Side-chain replacements in a minibinder against a fumarylacetoacetase-like protein

The target was the fumarylacetoacetase-like C-terminal domain-containing protein from a Dehalococcoidia bacterium.

Target sequence: MASDAYRVGMETQMERFHEALNAGMPRLGWKVALSDASAMQRLGIDEPAVAWLDGNRLLRPGDAYLAPAGARTAVEAEVAIRIDGGGTIEAVAPAIEFIDLSRPGGAIDIILSHAVFHDAVLLGQEQPFGDWVNSNWPPNGWPTISKNGVVAEILQPSMAPGDFAALAAAKSTQLRTAGEKLEADDWIITGSLTTPVPAGEGDEITIEYGVLGTLTVRIGNAG

Starting binder sequence: MSVKEELIELLEEKYDDEDDVELMAEYFADFDDDDKEEVIEYIEENPDITADEMIVYIADKQYGI

Predicted structure:
């Protein structure tokens, strides 16, 4: 059940989201975070959190990721889904979330207010969701994250979402409670499929997503 | 010596950068003694673990990121 700290953190997060939109941030969508059962119990929440994605920091294949000064960057391998106006899932894509562990941590209100360490997303090529999910989920043998040609992490099967439609419905309800809603063309990155991998300037990260292909990104420093 | 003090001392001995240890301590501040013991065991099982990897481990244990 929601604590006062949880409610304050979500309110602050949404205020910052709207400030960014009003300042011209392109709408991108949402992330699912804090999915580990032990972490949820420690943080006093009973479902994974939802947070906004920074549309000013959307990357595509071929782009480099430029970490903010002083960042402690980690990368997460995720599957993203795109929502239509009726809440149906239209598309799926491989995705990389870039998180910055130098961001404020600690209590649930603080981490929620800063969108759970979020810095950026790289979205790969989408394909129709329809029959893909029935043939390819849950994942097996992917993703694999390599750093500079060396495998650093592989799929943690327990981290994979069980049902994307149920996940989207749960996040829709959670957003409405926070005074928001899923909009048509929102993406949801559905949670890390691996332990995060620390990455620094000069690193090259390659993530293999099986039938969703491969993403490669070089890590730099914004200076 | 408490488990907290033992863990901090171990990290300070292992890693030179005060900012790294300070960040780790922020992440494990709310761990109970059992969780702190697990971190100590993890260090012992992974003697070559870097500060960046350790930060990720502790953050993931605290937040499930």
């Amino acid at each position: 059940m929601a604590s006062d700290a949880y409610r304050v953190g979500m309110e602050t997060q949404m205020e910052r989201f709207h400030e960014a939109l009003n300042a011209g941030m392109p709408r991108l969508g949402w992330k699912v975070a804090l999915s580990d059962a032990s972490a949820m119990q420690r943080l006093g929440i009973d479902e994974p959190a939802v947070a906004w994605l920074d549309g000013n920091r959307l990357l595509r294949p071929g782009d480099a990721y430029l970490a903010p000064a002083g960042a402690r960057t980690a990368v997460e391998a995720e599957v993203a889904i795109r929502i239509d106006g009726g809440g149906t899932i239209e598309a799926v894509a491989p995705a990389i979330e870039f998180i910055d562990l130098s961001r404020p941590g600690g209590a649930i209100d603080i981490i929620l207010s800063h969108a759970v360490f979020h810095d950026a997303v790289l979205l790969g090529q989408e394909q129709p969701f329809g029959d893909w999910v029935n043939s390819n989920w849950p994942p097996n043998g992917w993703p694999t994250i390599s750093k500079n040609g060396v495998v650093a992490e592989i799929l943690q099967p327990s981290m994979a979402p069980g049902d994307f439609a149920a996940l989207a419905a749960a996040k829709s309800t959670q957003l409405r409670t926070a005074g928001e809603k899923l909009e048509a063309d929102d993406w949801i990155i559905t949670g890390s499929l691996t332990t995060p991998v620390p990455a620094g300037e000069g690193d090259e990260i390659t993530i293999e997503y099986g039938v969703l292909g491969t993403l490669t990104v070089r890590i730099g420093n914004a200076g | 010596m408490s488990v907290k003090e033992e863990l901090i001392e171990l990290l300070e001995e292992k890693y030179d950068d005060e900012d790294d240890v300070e960040l780790m301590a922020e992440y494990f501040a709310d761990f109970d003694d059992d969780d702190k013991e697990e971190v100590i065991e993890y260090i012992e099982e992974n003697p070559d673990i870097t500060a960046d990897e350790m930060i990720v481990y502790i953050a993931d244990k605290q937040y499930g990121i």

All structures and binding outcomes described here were computed predictions, and none was checked by experiment.

The first design made the replacement Q62→F in helix 4 of the starting binder, which served as the template, and predicted affinity stayed about level. Phenylalanine kept the hydrogen bond from this position's backbone to the target's R42 and added packing against that arginine. The extra contact brought no evident benefit, so the template was unchanged.

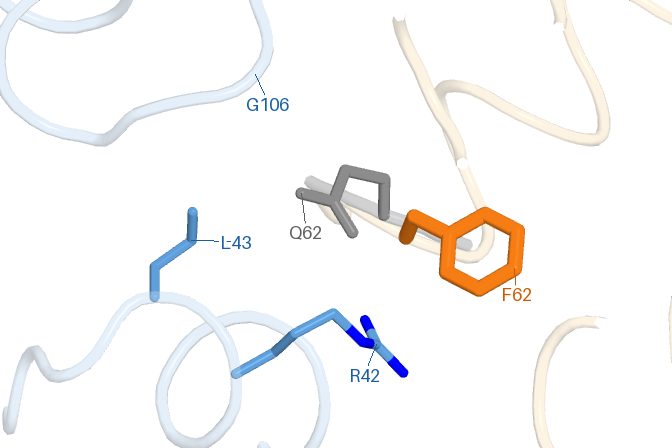
Q62→F, with the old side chain in gray, the new one in orange and target residues R42, L43 and G106 in blue. Throughout, dashed lines are the polar contacts of just the one model drawn; some don't hold up in repeat predictions, and the text doesn't count them.

With V56→E, also in helix 4, predicted affinity fell sharply. Valine had rested against the target's P196 and P198, whereas the glutamate design could not be placed on the target with confidence. Its contacts were therefore unknown, but a charge was probably costly against nonpolar proline rings, which offer nothing to replace the water it must shed.

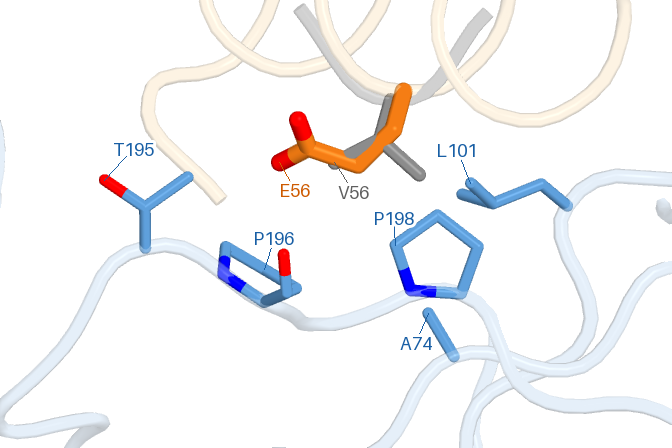
V56→E beside target residues L101, P196 and P198.

Y63→V in helix 4 had a roughly neutral predicted effect and was not kept. Tyrosine had touched the target's L43, G105, G106, I111 and F117 and hydrogen-bonded to the G106 backbone. The smaller valine reached only L34 and I111 on the target, and binder I55 lost contact with target R72. However, binder Q62 gained a hydrogen bond to the G106 backbone, which may have compensated.

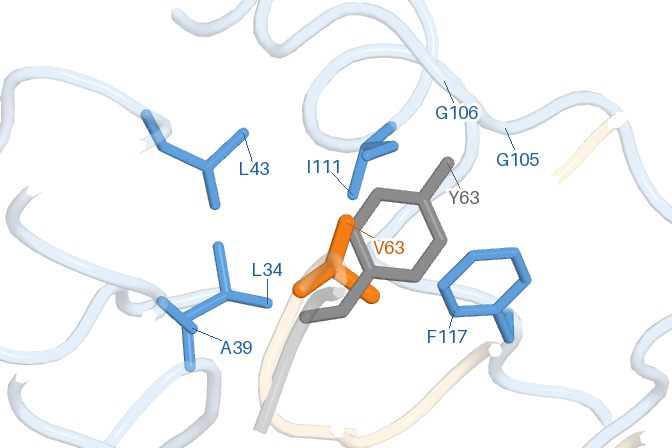
Y63→V among target residues L34, L43, G106, I111 and F117.

The next design carried Q62→Y, and predicted affinity hardly moved. Tyrosine preserved the backbone hydrogen bond to target R42 and lay against both R42 and L43. Elsewhere, binder D60 gained packing and a hydrogen bond with target T195, while binder I65 lost target I99 and L101. Gains and losses may have cancelled, and the template stayed as it was.

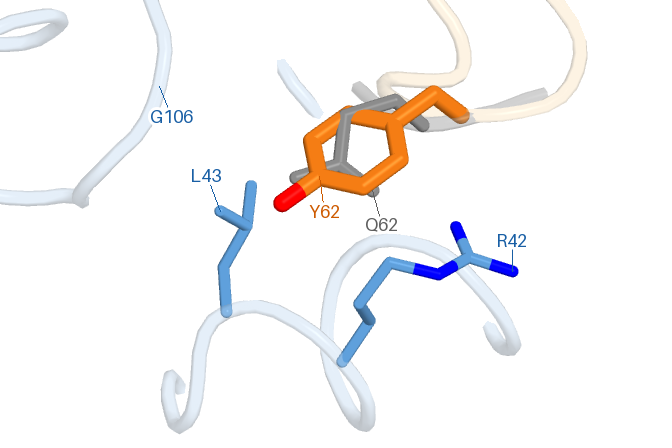
Q62→Y near target residues R42, L43 and G106.

For I65→L, at the binder's C-terminal tip, the predicted effect was positive. Isoleucine had contacted the target's I99, L101, F117 and P196, and leucine kept all but I99. The contacts alone did not explain the gain, though leucine, which branches farther from the backbone, may have fitted this hydrophobic patch more comfortably. This design became the template.

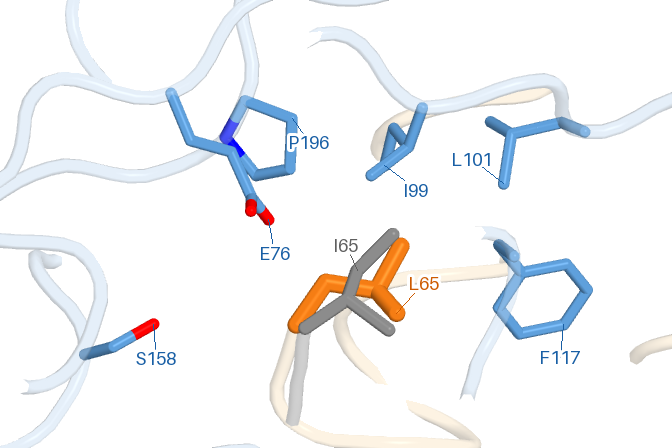
I65→L with target residues I99, L101, F117 and P196.

Y27→H, in helix 2, raised predicted affinity. In the template, tyrosine hydrogen-bonded to the backbone of target L101; histidine did the same and also lay against target F117. Binder L23 gained contact with target L101 and S102, and binder E26 formed a hydrogen bond to the target's G105 backbone, although binder Y63 lost target L43. The smaller ring plausibly let helix 2 settle closer to this target loop. The template now carried both H27 and L65.

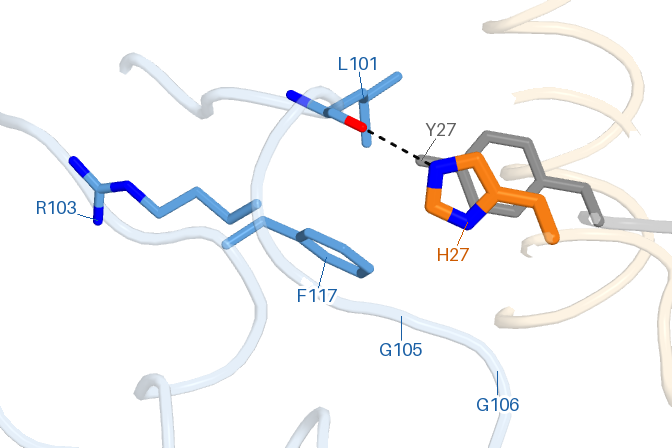
Y27→H alongside target residues L101, G105 and F117.

On this template, Y63→F had a negative predicted effect. Phenylalanine still touched the target's G106, I111 and F117 and exchanged G105 for L34, but without a hydroxyl it could not hydrogen-bond to the G106 backbone. Binder Q62, which also bonded to G106 in this template, lost that link too. Since the tolerated valine design had a Q62 bond to G106, the likely problem was leaving that backbone with neither partner, although the two templates differed.

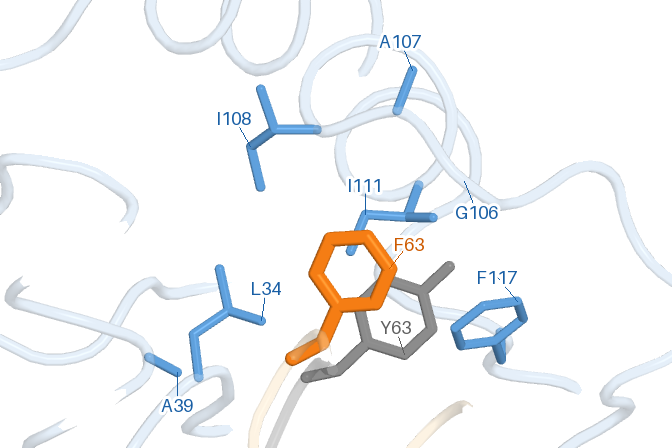
Y63→F among target residues L34, G106, I111 and F117.

Predicted affinity was essentially unchanged by I55→L in helix 4. Leucine kept isoleucine's contact with target L101 and added R72, while binder L23 lost its own contact with L101. Packing seemed to have been redistributed rather than improved, and isoleucine stayed.

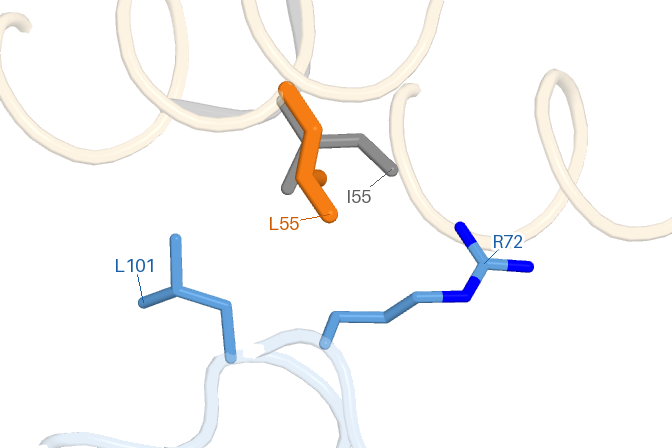
I55→L next to target residues R72 and L101.

Q62→F was then tried in the presence of H27 and L65, and its predicted effect was again neutral. The backbone bond to target R42 survived, and the ring leaned on that arginine. Glutamine's bond to target G106 disappeared, as did the links from binder L23, E26 and D35 to target L101, G105 and R42, respectively. Those contacts were apparently dispensable here or offset by the new packing. The template kept glutamine.

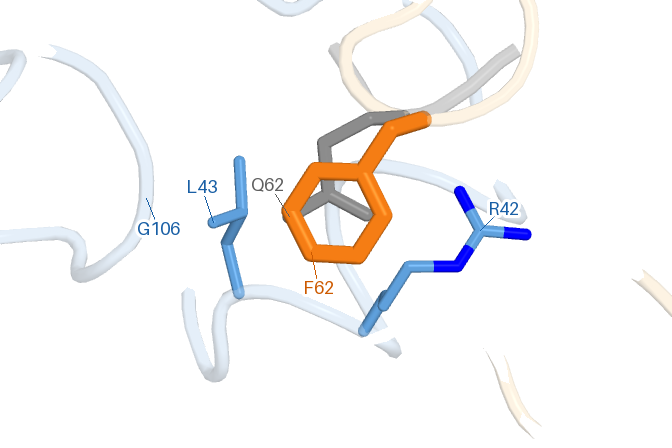
Q62→F with target residues R42, L43 and G106.

The replacement D60→H in helix 4 left predicted affinity about where it was. Aspartate had touched target P196, and histidine extended the contact to M159 and T195. Reaching more of the target did not in itself make a better design, and the replacement was not carried forward.

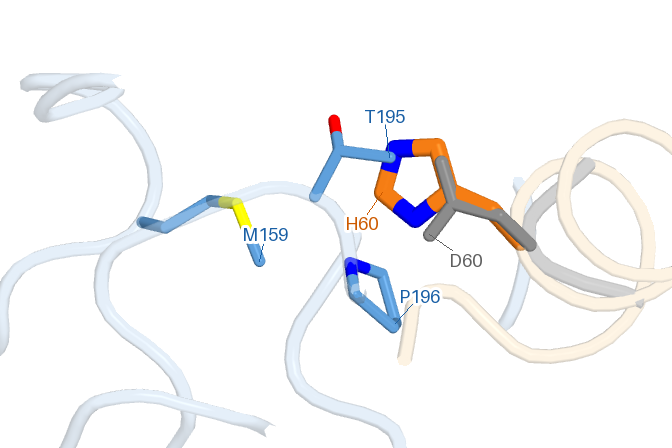
D60→H beside target residues M159, T195 and P196.

L23→E in helix 2 had a strongly negative predicted effect. Leucine had nestled against the target's R72, L101 and S102, whereas glutamate made only a salt bridge to R72. Binder D52 and I55 also gained contacts with R72, but binder E26 and H27 lost their hydrogen bonds to the target backbone, and H27 left target F117. Leucine probably held helix 2 against the target loop in a way that charge pairing could not.

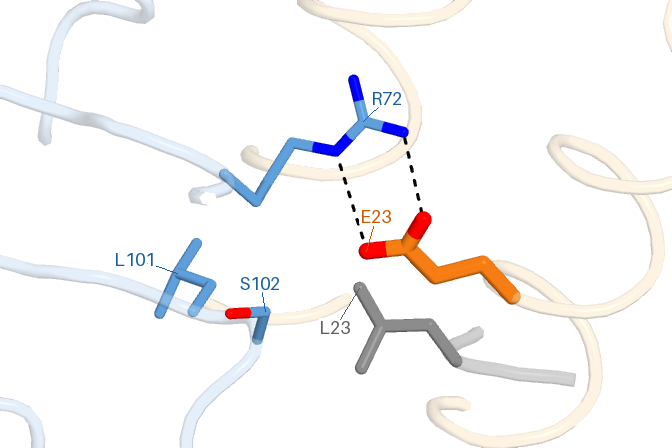
L23→E near target residues R72, L101 and S102.

With E53→K in helix 4, predicted affinity held steady. Glutamate had only grazed target P198, and lysine made fuller contact with it. Tolerance of a charge reversal suggested a peripheral position, and the template was retained.

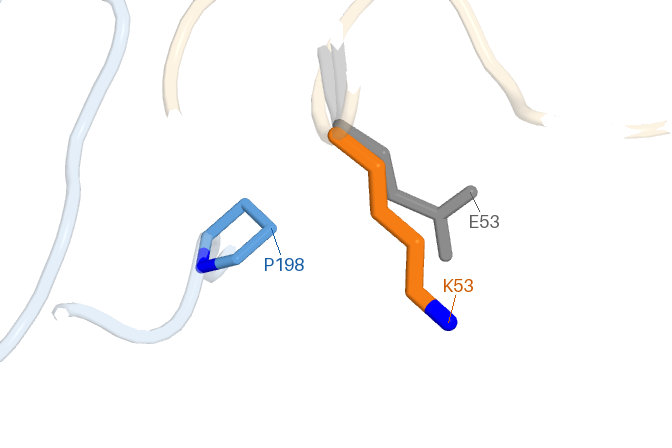
E53→K next to target residue P198.

V56→P lowered predicted affinity. Proline kept valine's contacts with target P196 and P198 and added L101, and binder D60 reached target T195, but binder E26 lost its bond to target G105. Proline lacks the amide hydrogen that a helix uses for internal bonding, so it may have distorted helix 4 despite being suitably nonpolar.

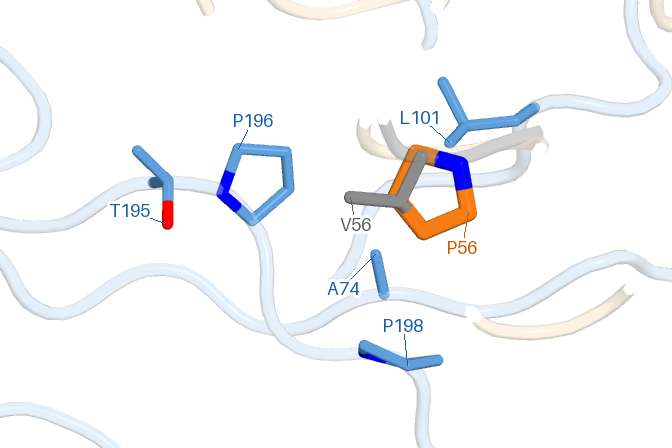
V56→P with target residues L101, T195, P196 and P198.

For Q62→P, the predicted effect was negative. Glutamine's hydrogen bonds to target R42 and G106 both vanished, and proline merely brushed A39, R42 and L43. Binder E26 also lost its bond to target G105. The tolerated aromatic replacements had all kept the backbone bond to R42, so backbone geometry probably mattered more here than side-chain identity.

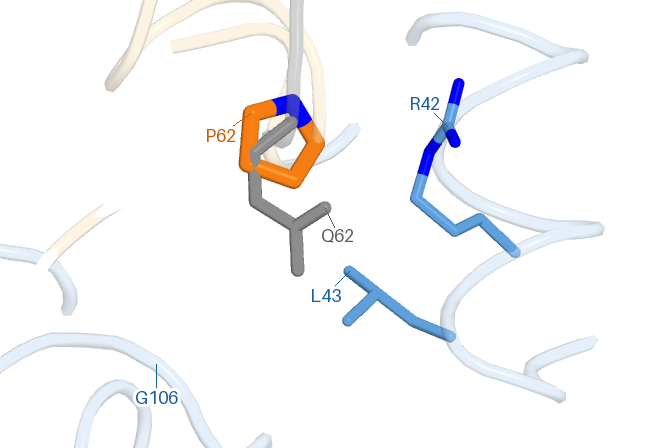
Q62→P beside target residues R42, L43 and G106.

When L65→Y was introduced, predicted affinity fell. Leucine in the template lay against target F117 and P196. Tyrosine kept P196 but traded F117 for E76 and I99, while binder D60 gained contact with target T195. The larger, more polar ring may have fitted poorly against F117, which both isoleucine and leucine had reached.

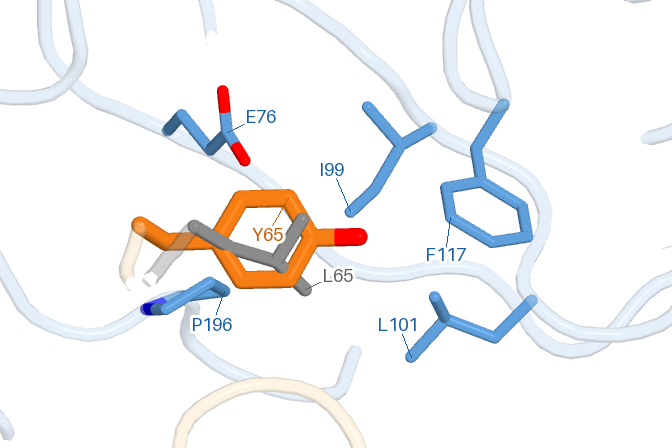
L65→Y among target residues E76, I99, F117 and P196.

The best design overall carried I65→L and Y27→H. Its predicted affinity was far above that of the starting binder, and its interface was modelled with confidence.

Final binder sequence: MSVKEELIELLEEKYDDEDDVELMAEHFADFDDDDKEEVIEYIEENPDITADEMIVYIADKQYGL

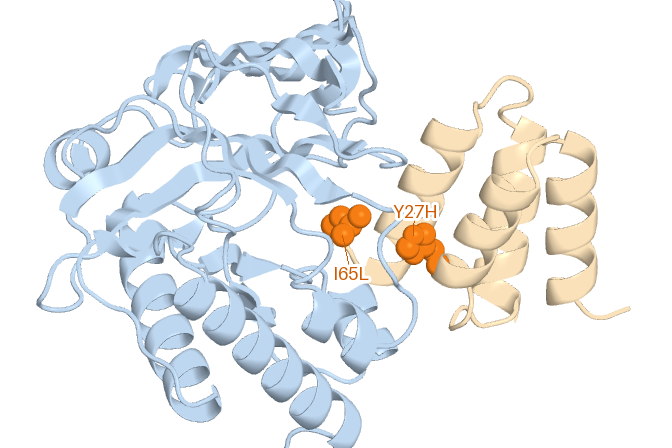
The final complex, with the target in pale blue, the binder in pale orange and the side chains from Y27→H and I65→L as orange spheres.

Taken together, the predictions favored a binder that combined nonpolar packing with hydrogen bonds to the target's loop backbone from L101 to G106. On binder helix 2, that meant leucine at 23 and histidine rather than tyrosine at 27, with E26 bonding to the same loop. On helix 4, they favored nonpolar valine at 56 against target P196 and P198, a backbone at 62 able to bond to target R42, and tyrosine over phenylalanine at 63, apparently to keep a hydrogen bond to target G106. At binder position 65, leucine suited target F117 and P196 better than isoleucine or tyrosine did. Salt bridges from binder D20 and D35 to target R72 and R42 were also present, though neither binder residue was varied.

Binder positions 53, 55 and 60 tolerated the replacements tried without benefit, as 62 did aromatic rings. The predictions disfavored proline at 56 or 62 and, most strongly, glutamate in place of the hydrophobic side chains at 23 and 56.